# Antibody Fv designs against the tautomerase PptA

The target is phenylpyruvate tautomerase PptA from Spirochaetales: MPLVKISVRDSWTSERIKELNKVVHEGLVSALKIEDRDFFHRVYKFSKEDFVFPDFKSENFMIIELHLFPGRTDEQKEAVYREICQNVGKLGVAPADIFIQIIEQPDINWGIGGKARK

The starting Fv, with heavy (HC) and light (LC) chains each numbered sequentially: VH: EVQLVQSGAEVKKPGSSVKVSCKASGYTFTSYFINWVRQAPGQGLEWMGEIYPRIGRTFYAQKFQGRVTITADKSTSTAYMELSSLRSEDTAVYYCARLMSYGDIYLYFDYWGQGTTVTVSS VL: DIQMTQSPSSLSASVGDRVTITCRISENIDKNLAWYQQKPGKAPKLLIYAADILEDGVPSRFSGSGSGTDFTLTISSLQPEDFATYYCQHHYFPKATFGQGTKLEIK

Predicted structure:
């Protein structure tokens, strides 16, 4: 069950954000074969002053943080990067503007319904 | 009740193509990958590829890349596998199977179609 | 590429015997391994997933164990209906791999 955090500029509209969440999720399902209903996203919109990145990035620059269960292979993680970039690219976002970070946590660190995972 | 029902047996000539169907029922078709696995007479199981029906995203075994096309029709909850440039070695039983996950990590095939026999002969 | 090797390739046993089938994988796959039973002319049937979890409706004489690279399917007391071919399987992106199978025959 991935937890997804997406950081974008505040120029993104609500409609564009809906599509962004959809295509990022479809990339995760394609790469990791997670359940389609495991769709847990938060989008953070930043003013220009609060989102600093190099001048070779555009106003479409985004950071995607993926909190995952442990146990994925290097090939699966590479597929996550590729599938998300392909899908987000359909929104006119260049690969150079897509920065993805995977954060893995041990099973005990996931609390759901008052219980640890497994 | 989850079911995967496949099309009937086919006899084909070398060089032709075959298209096998797999109709799903009893679950949300778009939410699960459908996989294709074949078995030549007296031999083991061989994975061919898979499809995510919601968006049509496919992955193929390298051996079949360029000859296999897997598609899905969401309106009929049906997946298809087409194998082109058939040869005698493609004589096999072809299965569809639903991919399931446990804990989002552990992957397995929980339901299988009944199989479709494809015979390639002159 | 991941290679999966089952041992033995075939085996003869009697009703009531304890049978052990092994699957060795070329890479550490944690517990991401499933076992299937296949009878002649029929589709494979899921027995075990996540190395050691029994699928609903599968008799308790079947058990799975292992983690990493070495996995075992055990049938504690063979029944007449257990004579079949058994496959281990691992699904790893972007592909899946099956062991070559173990044929279990009546002695």

All structures and binding outcomes here are computed predictions, not measurements.

## Trial 1: HC p.Phe33Ile, p.Tyr52Arg, p.Ser101Gly, p.Gly103Ser

These edits come out far behind the starting design in the prediction, with no reliable pose. They remove the CDR-H1 and CDR-H2 rings that rest against target Val29, and alter two small CDR-H3 residues. Losing that aromatic cover may matter, but no edit is isolated.

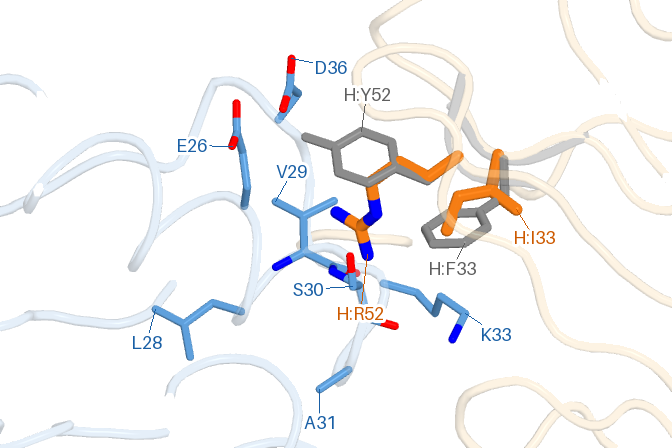
HC p.Tyr52Arg and p.Phe33Ile on the earlier pose near target Val29, Lys33 and Asp36, with old side chains gray, new ones orange and target residues blue. Each close-up shows one of several predicted models, with close polar atoms joined by dashes; the text goes by what most predictions agree on, which may be fewer bonds.

## Trial 2: HC p.Arg57Asn, p.Ser101Gln

The prediction puts this pair far behind the start, and the model cannot place it confidently. Neutral Asn cannot reproduce the salt bridge from CDR-H2 Arg57 to target Glu83. Gln may also be too large where Ser101 only grazes target Lys33 and Glu35.

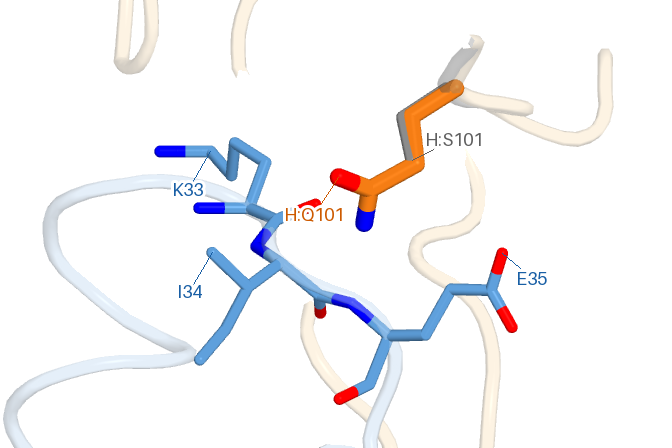
HC p.Ser101Gln on the earlier pose beside target Lys33, Ile34 and Glu35.

## Trial 3: HC p.Ile105Gln

This CDR-H3 edit comes out ahead in the prediction and becomes the best design so far. Ile105 lies against target Phe69 and Arg72, whereas Gln hydrogen-bonds to target Arg117. LC Tyr92 also gains contact with target Thr73. An amide plausibly suits this arginine-lined surface, where a hydrocarbon offers no polar partner.

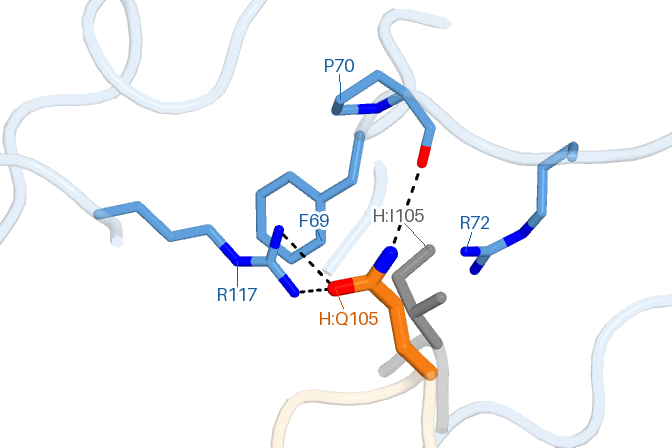
HC p.Ile105Gln with target Phe69, Pro70, Arg72 and Arg117.

## Trial 4: HC p.Ile55Gln

The same substitution in CDR-H2 falls far behind the best design so far in the prediction. Gln keeps Ile55's contact with target Glu26 and adds a hydrogen bond to its backbone. However, HC Tyr52 and Arg54 stop packing against Glu26, and HC Ser31 loses its bond to target Asp36. The longer side chain seems to unsettle its neighbours.

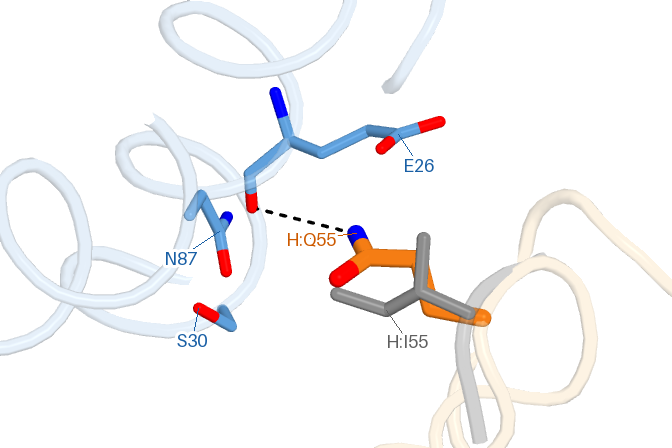
HC p.Ile55Gln with target Glu26, Ser30 and Asn87.

## Trial 5: HC p.Arg54Tyr, p.Asp104Trp

With these two aromatics, the design comes out far behind in the prediction and lacks a dependable pose. CDR-H2 Arg54 can no longer pair with target Asp36. In CDR-H3, bulky Trp replaces an Asp that hydrogen-bonds to the backbone of target Met1 and Glu35. Either loss could be responsible.

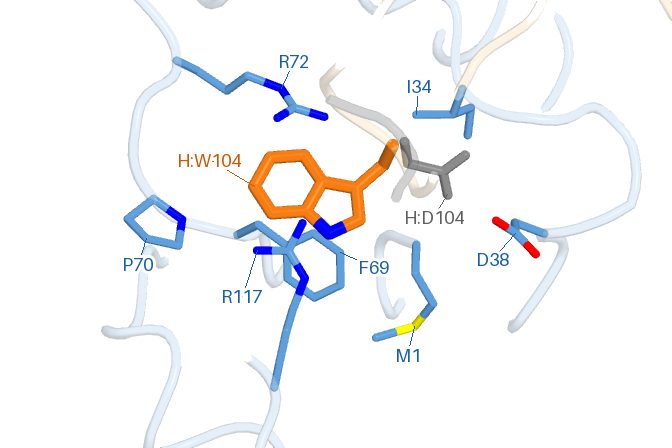
HC p.Asp104Trp on the earlier pose among target Met1, Ile34, Asp38 and Arg72.

## Trial 6: HC p.Asp104Glu

One extra methylene leaves the design far behind in the prediction. Glu keeps the bonds to target Met1 and Arg72, but loses the one to Glu35 and lies against Met1 and Phe69 instead of Ile34 and Asp38. HC Arg57 and LC Tyr92 also lose packing. With charge unchanged, length is the likely problem.

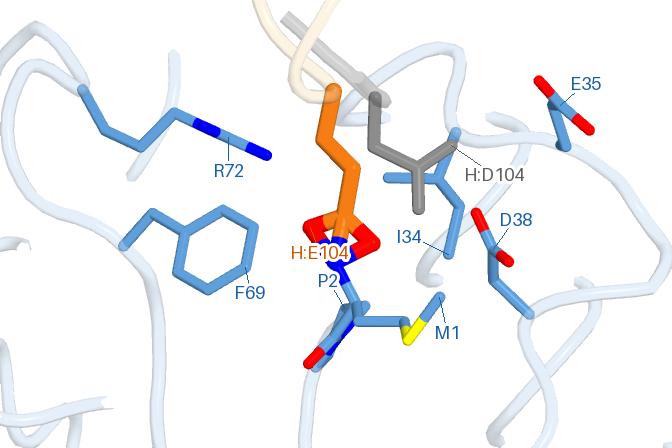
HC p.Asp104Glu with target Met1, Glu35, Asp38 and Phe69.

## Trial 7: HC p.Leu99Asn, p.Ser101Thr, p.Asp104Leu, p.Gln105Pro

In the prediction, this rewritten CDR-H3 lands far behind, without a trustworthy pose. It gives up Leu99, which flanks target Lys33, and the hydrogen-bonding side chains of Asp104 and Gln105. Proline may also constrain the loop unfavorably.

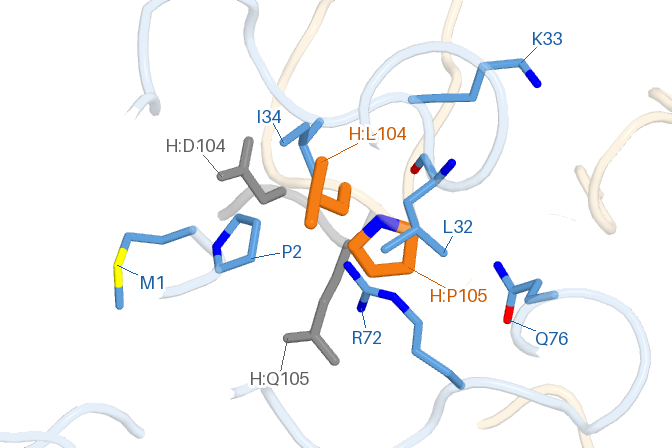
HC p.Asp104Leu and p.Gln105Pro on the earlier pose near target Met1, Ile34 and Arg72.

## Trial 8: HC p.Thr30Asp, p.Phe33Ala, p.Tyr52Trp, p.Arg57Thr

These CDR-H1 and CDR-H2 edits come out far behind in the prediction, and their placement is uncertain. Thr30 has no lasting target contact to lose. The others reshape the rings against target Val29 and remove the charge facing target Glu83, so several causes are possible.

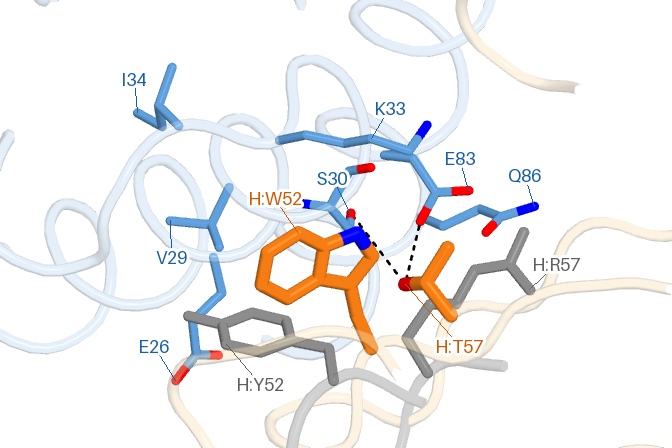
HC p.Tyr52Trp and p.Arg57Thr with target Glu26, Val29 and Glu83.

## Trial 9: HC p.Ile55Thr, p.Gly103Asp, p.Gln105Tyr; LC p.Pro94Arg

This variant comes out about level in the prediction and is not carried forward. HC Thr55, branched like Ile, still touches target Glu26. HC Asp103 forms a salt bridge with target Arg117, replacing Gly's backbone bond, while HC Tyr105 trades Gln's bond to Arg117 for packing against Arg72. In CDR-L3, Arg94 brings a positive charge near target Arg82. Gains and losses may cancel.

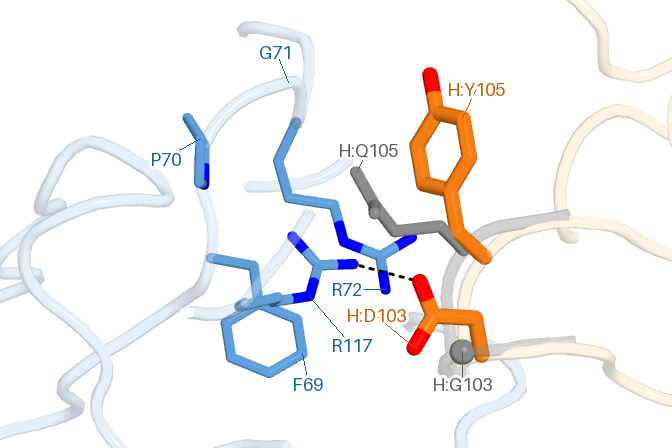
HC p.Gln105Tyr and p.Gly103Asp with target Phe69, Arg72 and Arg117.

## Trial 10: HC p.Tyr52Asp, p.Arg57Ile, p.Ser101Leu, p.Gln105Asn

The prediction leaves this set far behind, with no convincing pose. Asp52 puts an acid where Tyr meets target Glu26 and Asp36, which could be repulsive. Ile57 cannot pair with target Glu83, and Asn105 may be too short to reach target Arg117.

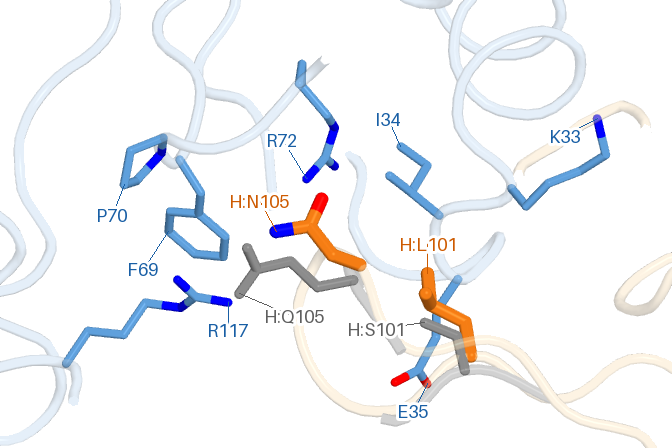
HC p.Gln105Asn and p.Ser101Leu on the earlier pose near target Lys33, Glu35 and Arg117.

## Trial 11: HC p.Tyr52Phe; LC p.Tyr92Thr

Together these come out ahead in the prediction, and both join the best design so far. HC Phe52 stays against target Val29 without Tyr's hydrogen bond to Asp36, so the hydroxyl appears dispensable. HC Arg54 gains a salt bridge to target Glu26. In CDR-L3, Thr92 exchanges contact with target Thr73 for a hydrogen bond to Gln76. Either edit could supply the gain.

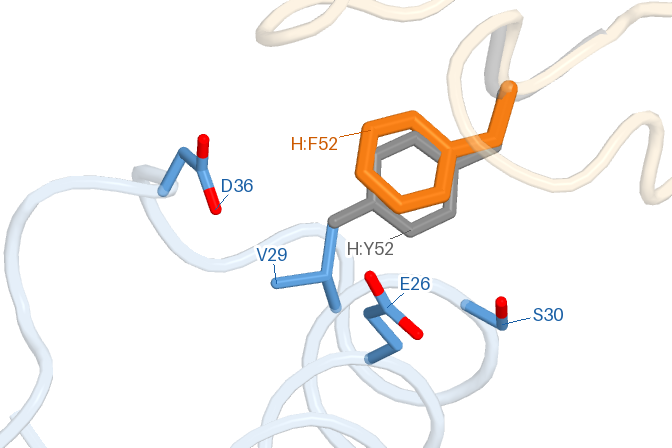
HC p.Tyr52Phe with target Glu26, Val29, Ser30 and Asp36.

## Trial 12: HC p.Phe59Tyr, p.Leu107Tyr

Two new tyrosines put the design far behind in the prediction. CDR-H2 Tyr59 replaces packing against target Ser30 and Glu83 with hydrogen bonds to them. CDR-H3 Tyr107 stays against target Lys33 and adds bonds to Leu32 and Arg72. Meanwhile, HC Arg54 loses its salt bridge to target Glu26, and HC Gln105 its bond to the backbone of target Pro70. These contacts do not clearly explain so large a drop.

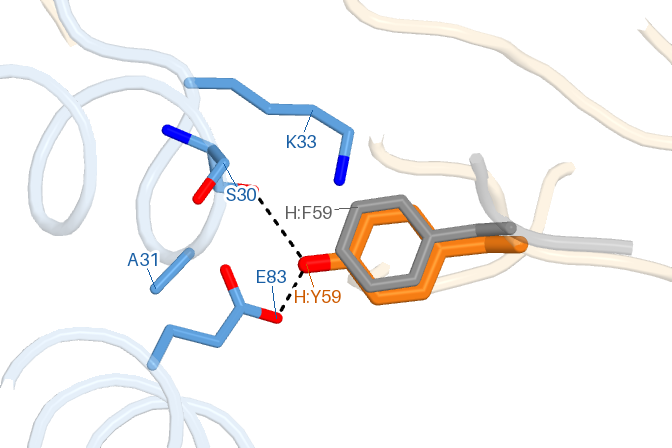
HC p.Phe59Tyr with target Ser30, Ala31, Lys33 and Glu83.

## Trial 13: HC p.Phe33Leu, p.Met100Lys; LC p.Thr92Ile, p.Lys95Ser

This combination comes out ahead in the prediction, and all its edits are carried forward. In CDR-H3, Lys100 forms a salt bridge with target Glu35, which Met only brushes, and Ser101 gains a backbone bond to Glu35. HC Leu33 keeps contact with target Lys33 but leaves Val29 and Ser30. LC Ile92 rests against target Gln76 instead of hydrogen-bonding, and LC position 95 still makes no steady contact. The new charge pair is a plausible contributor, though untested alone.

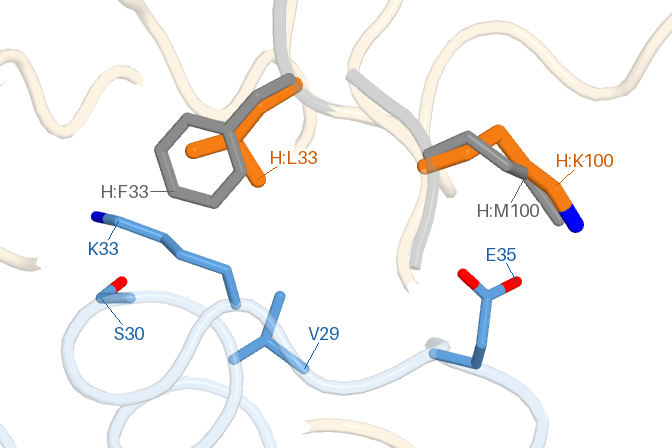
HC p.Phe33Leu and p.Met100Lys with target Val29, Ser30, Lys33 and Glu35.

## Trial 14: HC p.Phe52Arg, p.Asp104Leu; LC p.Ile92Met, p.Phe93Ser

The variant finishes far behind in the prediction, with its pose unresolved. It removes the HC ring against target Val29, the carboxylate bonded to target Met1, and the CDR-L3 ring against target Glu75 and Ala79. Weakening several separate patches may leave too little to orient the Fv.

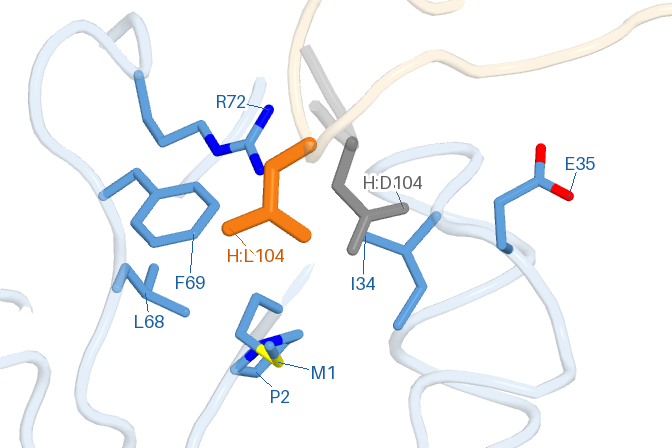
HC p.Asp104Leu on the earlier pose near target Met1, Ile34, Glu35 and Arg72.

## Trial 15: HC p.Ser31His

This CDR-H1 edit comes out far behind in the prediction. His still touches target Asp36 but loses Ser's hydrogen bond to it. HC Phe59 also loses contact with target Glu83, and HC Ser101 its backbone bond to target Glu35, suggesting that the larger ring shifts the fit.

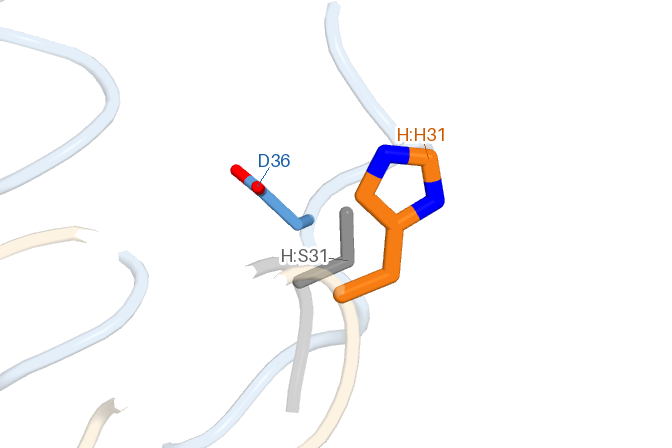
HC p.Ser31His with target Asp36.

## Trial 16: HC p.Phe52Leu

Leu falls far behind in the prediction and yields no reliable pose. Phe52 lies across Glu26 and Val29 on a target helix. Since Leu is also hydrophobic, the ring's flat shape and reach probably matter.

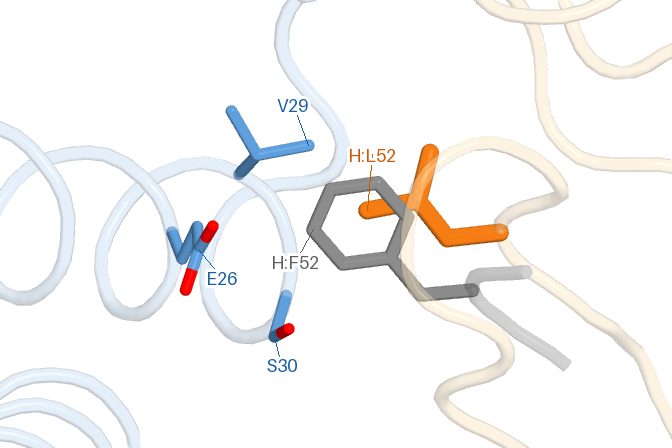
HC p.Phe52Leu with target Glu26, Val29 and Ser30.

## The resulting design

The best design overall comes from trial 13. It comes out far ahead of the start in the prediction, with a confidently modelled interface. It carries HC p.Phe33Leu, p.Tyr52Phe, p.Met100Lys and p.Ile105Gln, plus LC p.Tyr92Ile and p.Lys95Ser.

Its sequence: VH: EVQLVQSGAEVKKPGSSVKVSCKASGYTFTSYLINWVRQAPGQGLEWMGEIFPRIGRTFYAQKFQGRVTITADKSTSTAYMELSSLRSEDTAVYYCARLKSYGDQYLYFDYWGQGTTVTVSS VL: DIQMTQSPSSLSASVGDRVTITCRISENIDKNLAWYQQKPGKAPKLLIYAADILEDGVPSRFSGSGSGTDFTLTISSLQPEDFATYYCQHHIFPSATFGQGTKLEIK

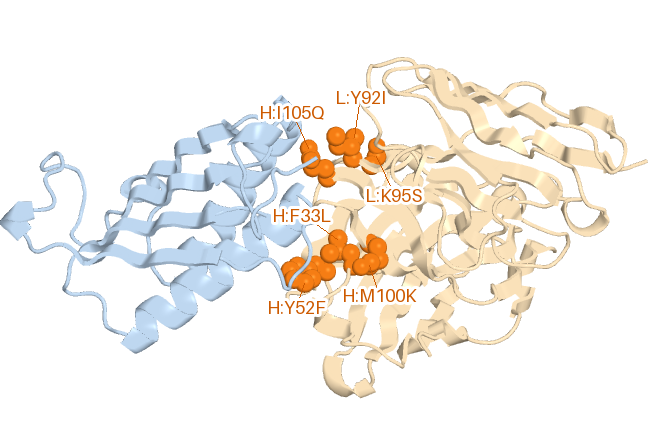
The final complex, with the target pale blue, the binder pale orange and side chains that differ from the start as orange spheres.

## What this target wants from a binder

The predictions favor a short acid at HC 104, bonded to the backbone of target Met1 and Glu35, beside a Gln at HC 105 that reaches Arg117. Against the Glu26–Val29 helix, they favor Phe at HC 52 and a compact, branched residue at HC 55. A small Ser at HC 31 suits target Asp36.

The best design also meets target acids with positive charges: HC Arg54 pairs with Glu26 and Asp36, Arg57 with Glu83, and Lys100 with Glu35. Target Lys33 pairs with HC Glu50 and is flanked by HC Leu33, Leu99 and Leu107, while LC Ile92 and Phe93 cover the helix around target Gln76. None of these is tested by a single edit.

The predictions argue against lengthening HC 104, enlarging HC 31, placing Gln at HC 55 or replacing the HC 52 ring with Leu. Added hydrogen bonds are no guarantee of better predicted binding, particularly when existing contacts are lost.